The starting design was an 85-residue helical minibinder, modelled lying against a largely helical surface of the bacterial ribonuclease VapC. Every structure here was computed, and every verdict on binding came from a prediction about the interface rather than a measurement.

Target sequence: MNAILVDAGPLVALLHRDDQHHRECVDALAGLHDSLVTVWPVVTEAMYLLNFSWRAQDALWELVLEETVRLLPLETEDYPRMQELMRKYRTLPMDLADAALVCVAERERIKRIFTLDRRDFSIYRPSKLGRFAIIP

Starting binder: MYEARRRRYREFVRKIRKNPDTTLAIEIFLLRLVQLVDLGAPEADVREQIERIVALVRRHSDDEEYIADIIAYAAELLAEWRREQ

A model of the two together, with the target as the first chain:
Amino acid sequence: MNAILVDAGPLVALLHRDDQHHRECVDALAGLHDSLVTVWPVVTEAMYLLNFSWRAQDALWELVLEETVRLLPLETEDYPRMQELMRKYRTLPMDLADAALVCVAERERIKRIFTLDRRDFSIYRPSKLGRFAIIP
Amino acid sequence: MYEARRRRYREFVRKIRKNPDTTLAIEIFLLRLVQLVDLGAPEADVREQIERIVALVRRHSDDEEYIADIIAYAAELLAEWRREQ
């Protein structure tokens, strides 16, 4: 089964019923048949944005622990590339979570991303992959 | 085909939301089971997702009728999967 990267925006939207994008993200998820993957910086960001509800944070833990969302490792070898990406996209600016997502997209050759930030992800050009295929 | 199963999912989720033990994680785990059935995924994957759902629900609830309703729905989805093979 193919993998799809997921950003913090959809994780927050899925786990917060009153989020303005909740329905949109549930509908998008319902149409996906692929494994969702992400990185710890994304989970950290989502946990911060969900800090209004320990029940929402706990639900995110359930998604991670049961591998509904799988974590891809960030290794020491990835850090120089992440720094390079943040330098390249400094005027956007690119945050750490985006740098980690682009880095693992390159490393794992994953083109598809589930994000609410279509603007930024339309700009990124992962090395040797071309453009992201953005969902929704 | 997908539309009928997806409609039944929405109806079931609306029903169980009346129980305060229902979390969005439970709803998402159930959606994943629906997706595996839609895909005709290997039986092992369908059964594993059911086990994950049961474990999750039992961590969040002691309400045996609620747990039984979720198990019955999951069993119905497995039966649908089997008929479609």
């Amino acid at each position: 089964m193919n993998a799809i990267l997921v950003d913090a925006g959809p994780l927050v939207a899925l786990l917060h019923r009153d989020d303005q994008h909740h329905r949109e993200c549930v509908d998008a998820l319902a149409g996906l048949h692929d494994s969702l993957v992400t990185v710890w910086p994304v989970v950290t960001e989502a946990m911060y944005l969900l800090n209004f509800s320990w029940r929402a944070q706990d639900a995110l833990w359930e998604l991670v622990l049961e591998e509904t969302v799988r974590l891809l490792p960030l290794e020491t070898e990835d850090y120089p590339r992440m720094q390079e990406l943040m330098r390249k996209y400094r005027t956007l600016p690119m945050d750490l979570a985006d740098a980690a997502l682009v880095c693992v997209a390159e490393r794992e050759r994953i083109k598809r991303i589930f994000t609410l930030d279509r603007r930024d992800f339309s700009i990124y050009r992962p090395s040797k992959l071309g453009r992201f295929a953005i969902i929704p | 085909m997908y539309e009928a199963r997806r409609r039944r999912y929405r109806e079931f989720v609306r029903k169980i939301r009346k129980n305060p033990d229902t979390t969005l994680a439970i709803e998402i785990f159930l959606l994943r089971l629906v997706q595996l059935v839609d895909l005709g995924a290997p039986e092992a994957d369908v059964r594993e997702q059911i086990e994950r759902i049961v474990a999750l629900v039992r961590r969040h609830s002691d309400d045996e009728e609620y747990i039984a309703d979720i198990i019955a729905y999951a069993a119905e989805l497995l039966a649908e999967w089997r008929r479609e093979q």

The binder's second helix ran through the middle of the site. Its A25, I28 and F29 rested against the target's A59, E62, L63 and E66, while its Q35 hydrogen-bonded to the target's backbone around A30. On one side, the binder's first helix approached the target's R17 and R23. On the other, its third helix faced the target's acidic E62 and E66.

Round 1 edited the binder with M1->R + A25->K + R32->I and ranked about level with the start. The pose shifted, however. The binder's A25 had sat against the target's A59 and E62, whereas the lysine hydrogen-bonded to the target's H33 and the backbone of A30 and L32. The new isoleucine only grazed the target, and position 1 still made no lasting contact. The edits were not kept.

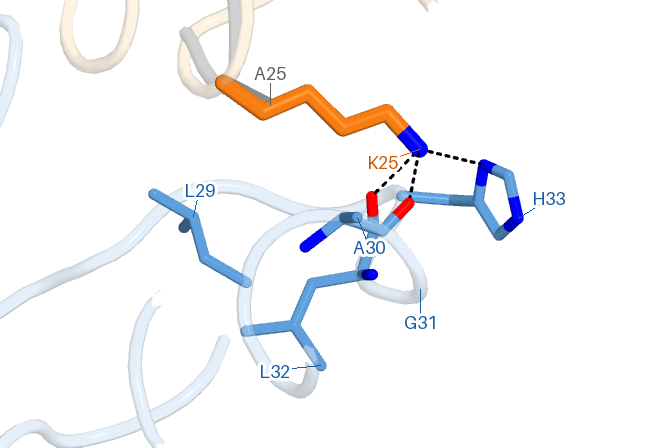
A25->K with the old binder laid onto the new pose, showing the old side chain in gray, the new one in orange and target residues L29 to H33 in blue. Each close-up shows one of several predicted models, with close polar atoms joined by dashes; the text follows the consensus of the predictions, so the two can differ.

In round 2, A25->Q + L31->F + L56->V was predicted to weaken binding greatly. The original residues had touched the target's A59 and E62, L29 and A30, and E62, respectively. Larger side chains at binder positions 25 and 31 may have crowded the interface, but the variant could not be placed reliably.

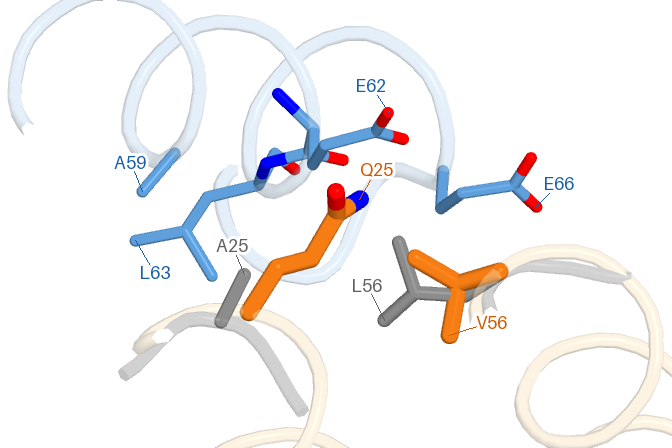
A25->Q and L56->V overlaid on the earlier pose, with the target's A59, E62, L63 and E66.

D21->Q, alone in round 3, ranked worse. This binder loop residue had only brushed the target's R55, yet the pose became uncertain. Losing a negative charge near an arginine might have mattered, though so faint a contact explained little.

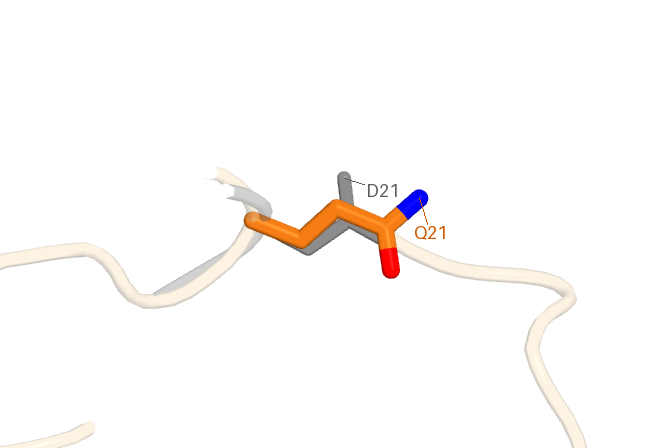
D21->Q overlaid on the earlier pose, with no target residue near enough to draw.

Round 4 combined R17->W + A25->M + I28->R and ranked far worse. No dependable pose emerged. The binder's I28 had lain against the target's L63, a greasy setting likely to suit arginine poorly. Enlarging position 25 or altering the contact with the target's R17 could also have contributed.

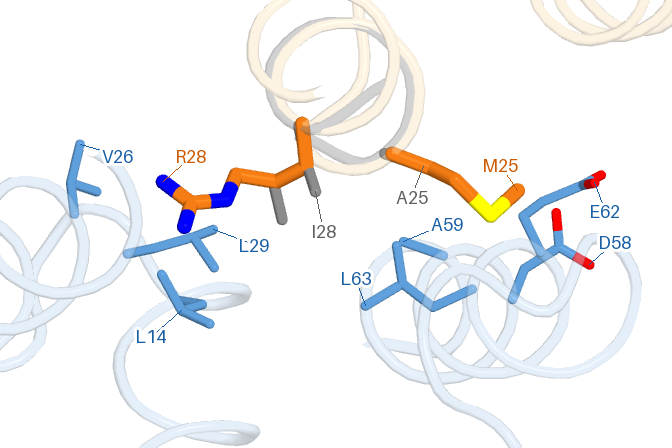
I28->R and A25->M overlaid on the earlier pose, near target residues including L14, L29, A59 and L63.

With R10->F + F29->I + D38->R, round 5 left predicted binding about unchanged. The binder's F10 traded a like-charge encounter with the target's R23 for contact with its V26, and the binder's R38 hydrogen-bonded to the target's A30 backbone. The isoleucine still met the target's L63 and E66 but no longer E62. Gains and losses may have cancelled, and the start remained the best design so far.

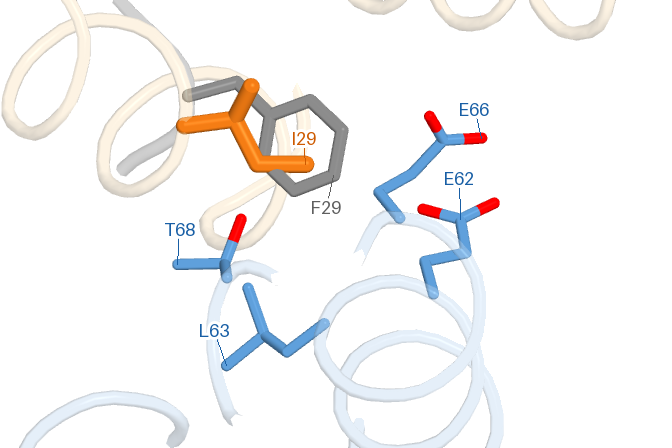
F29->I beside the target's E62, L63, E66 and T68.

Round 6, T23->D, also ranked about the same. The aspartate settled against the target's R55, which threonine had only skimmed, and the binder's D21 backbone gained a hydrogen bond to that arginine. These extra loop contacts brought no clear advantage, and the edit was dropped.

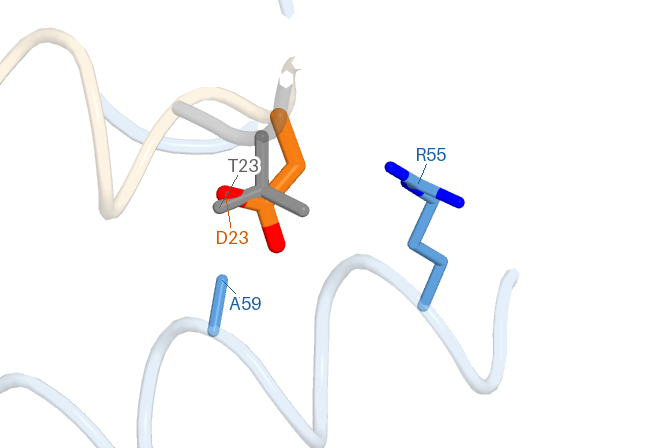
T23->D beside the target's R55 and A59.

Round 7 tried A25->K by itself, which was predicted to weaken binding sharply. Alanine had fitted against the target's A59 and E62, but with lysine there was no convincing placement. Lack of room probably outweighed any attraction to the glutamate. The same lysine had been tolerated in round 1, but alongside two other edits and in a different pose.

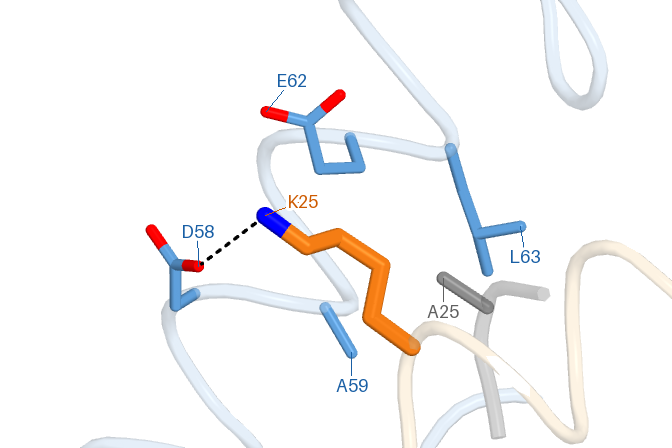
A25->K beside the target's D58, A59, E62 and L63.

R17->S + L24->P + H60->V ranked worse in round 8. The binder's L24 had touched the target's L15, H16, R17 and H22, and its H60 had hydrogen-bonded to the target's E62. Proline may have distorted the beginning of the second helix, and valine's side chain cannot hydrogen-bond, but with three edits and an unresolved pose, the cause stayed open.

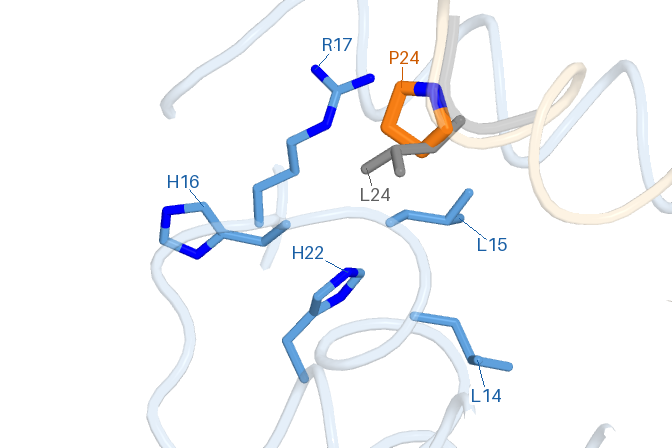
L24->P beside the target's L14 to R17 and H22.

In round 9, I28->V + F29->V + R59->Y was predicted to weaken binding. It shrank both binder side chains covering the target's L63 and removed an arginine that had formed salt bridges with the target's E62 and E66. Either loss could have hurt, and no trustworthy pose was available to tell them apart.

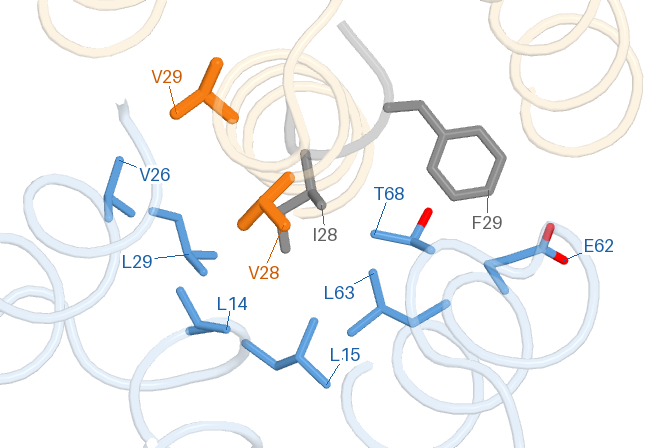
I28->V and F29->V among target residues including L14, L15, E62 and L63.

Round 10 made the single edit R32->Y and ranked worse. The arginine had leaned on the target's T68, while the tyrosine variant had no clear placement. A rigid ring perhaps fitted less easily than a flexible chain.

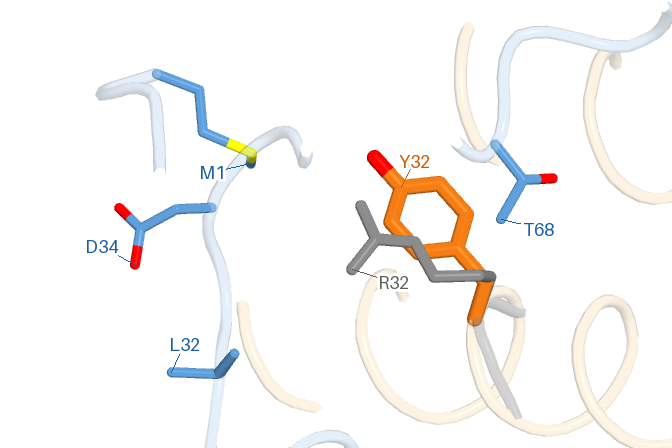
R32->Y overlaid on the earlier pose, with the target's M1, L32, D34 and T68.

E27->D + Q35->K + R59->E followed in round 11 and ranked far worse. The new contacts could not be established, but three old ones were at stake. The edits shortened the salt-bridge partner of the target's R17, replaced the amide that bonded to the target's backbone, and put an acid where arginine had paired with the target's E62 and E66, plausibly causing repulsion.

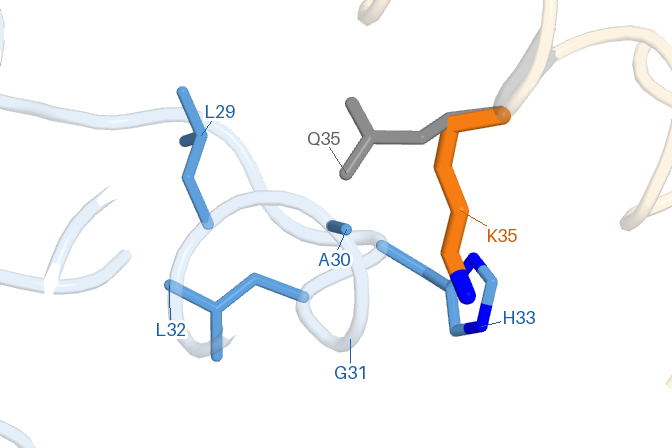
Q35->K overlaid on the earlier pose, with target residues L29 to H33.

Round 12 introduced A55->R, which was predicted to strengthen binding. This alanine on the binder's third helix had made no consistent contact, whereas arginine reached the target's E66 and formed a salt bridge. As the only edit, it earned the credit, probably by bringing positive charge to an acidic patch without displacing an existing partner. The variant became the best design so far.

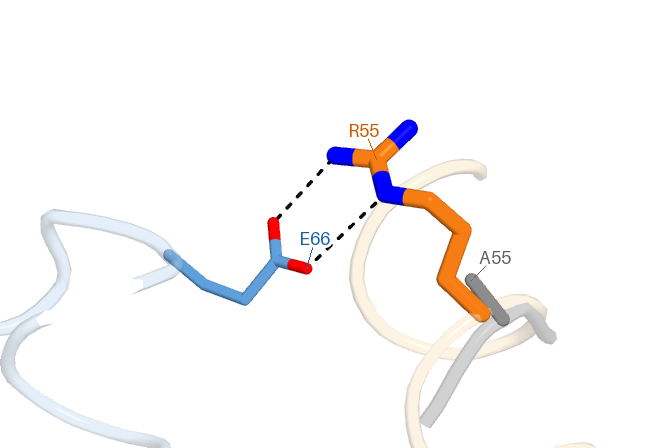
A55->R beside the target's E66.

Built on that design, round 13's E27->F + I28->V + L56->V ranked far worse. It removed the acid paired with the target's R17 and trimmed side chains that had touched the target's L29, L63 and E62. Valine also favors helices less than leucine does. The pose was too uncertain to single out a cause.

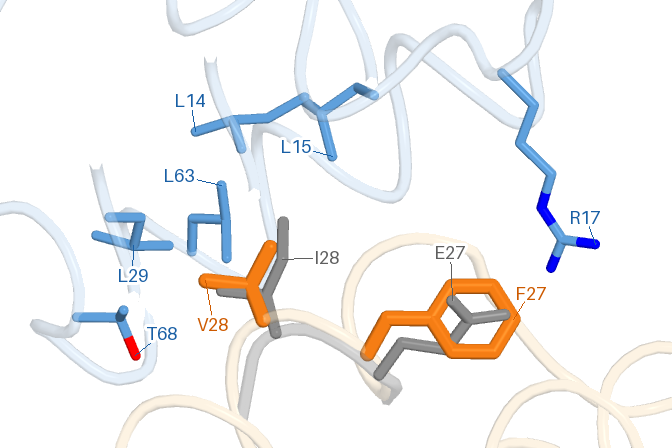
I28->V and E27->F near target residues including L15, R17, L29 and L63.

In round 14, R6->L + L24->A + L56->H was predicted to strengthen binding greatly. The binder's L6 rested on the target's A30, and its Y2 took over the hydrogen bond that R6 had made to that residue's backbone. The new alanine kept only the target's L15 from leucine's broader footprint. The histidine lay against the target's E62 as leucine had, perhaps offering a more suitable polar neighbor. These contacts did not fully explain so large a gain, and all three edits were carried forward.

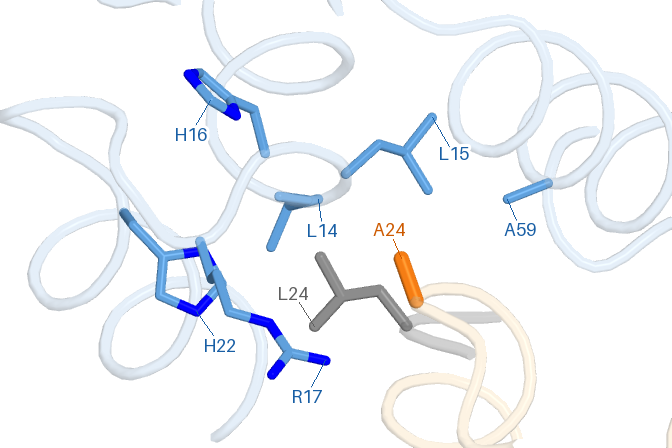
L24->A beside the target's L14 to R17, H22 and A59.

Round 15, H56->L + H60->T + A74->V, ranked worse than that new best design so far. The restored leucine still touched the target's E62. Binder position 60 made only glancing contact before and after, and position 74 had no steady partner. The result fitted a preference for histidine at 56 without isolating it, and the edits were discarded.

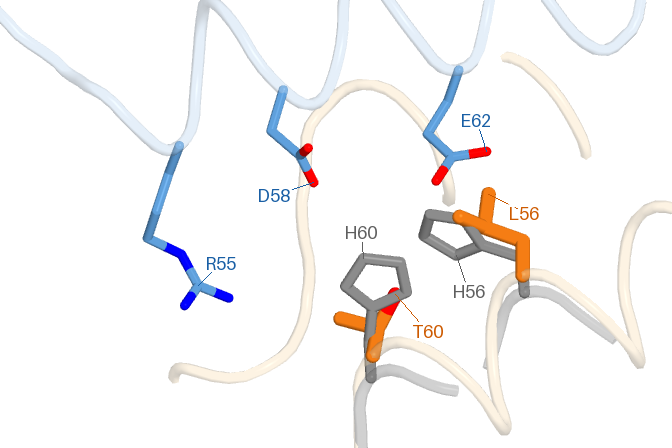
H56->L and H60->T beside the target's R55, D58 and E62.

Round 16 brought L6->F + Q35->V + L39->T and ranked better. Where leucine had touched just the target's A30, phenylalanine spread across V26, D27 and A30. Valine gave up glutamine's hydrogen bonds and nestled against the target's A30 and H33, while threonine kept the H33 contact. Elsewhere, the binder's I28 gained the target's L14 and L15, and its E27 lost the salt bridge to the target's R17. Broader nonpolar contact may have outweighed the polar losses. All three edits were kept.

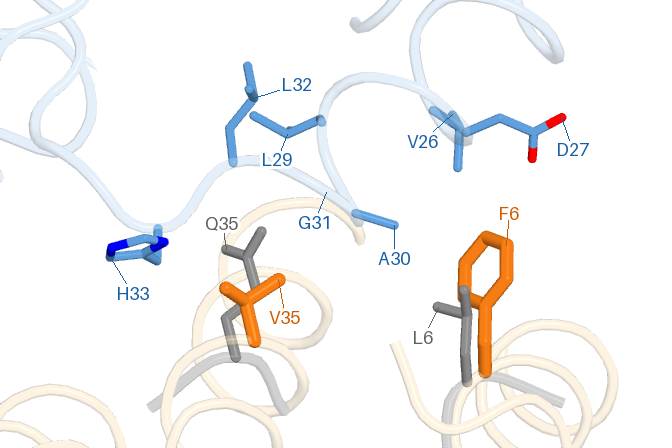
Q35->V and L6->F beside target residues including V26, D27, A30 and H33.

That variant was the best overall and ranked far better than the start, with a confidently predicted interface. Its net edits were R6->F + L24->A + Q35->V + L39->T + A55->R + L56->H.

Final binder: MYEARFRRYREFVRKIRKNPDTTAAIEIFLLRLVVLVDTGAPEADVREQIERIVRHVRRHSDDEEYIADIIAYAAELLAEWRREQ

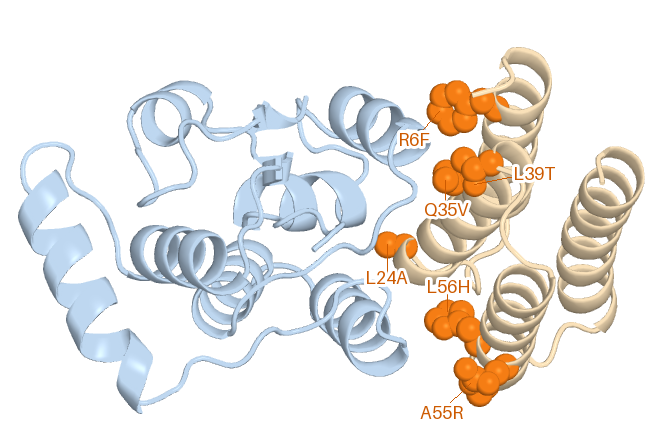
The whole final complex, with the target in pale blue, the binder in pale orange and side chains that differ from the start as orange spheres.

For this target, the predictions favored a close-fitting, nonpolar second helix. The binder's small A25 sat against the target's A59 and E62, while its I28, F29 and L31 covered the target's L14, L15, L29 and L63. Around that core, the best design placed an aromatic ring at position 6 over the target's V26 to A30, and compact side chains at 24, 35 and 39, although each arrived with other edits. Its flexible R32 hydrogen-bonded to the target's backbone at L32 and D34. Opposite the target's E62 and E66, the predictions favored positive or hydrogen-bonding partners: the binder's R52, R55, H56 and R59, with the cleanest evidence for R55.

Single edits argued against lysine at binder position 25 in this pose, tyrosine at 32 and glutamine at 21. Combined edits suggested, less firmly, avoiding other long side chains at 25, proline at 24, a smaller or charged residue at 28, valine at 56 and the loss of arginine at 59.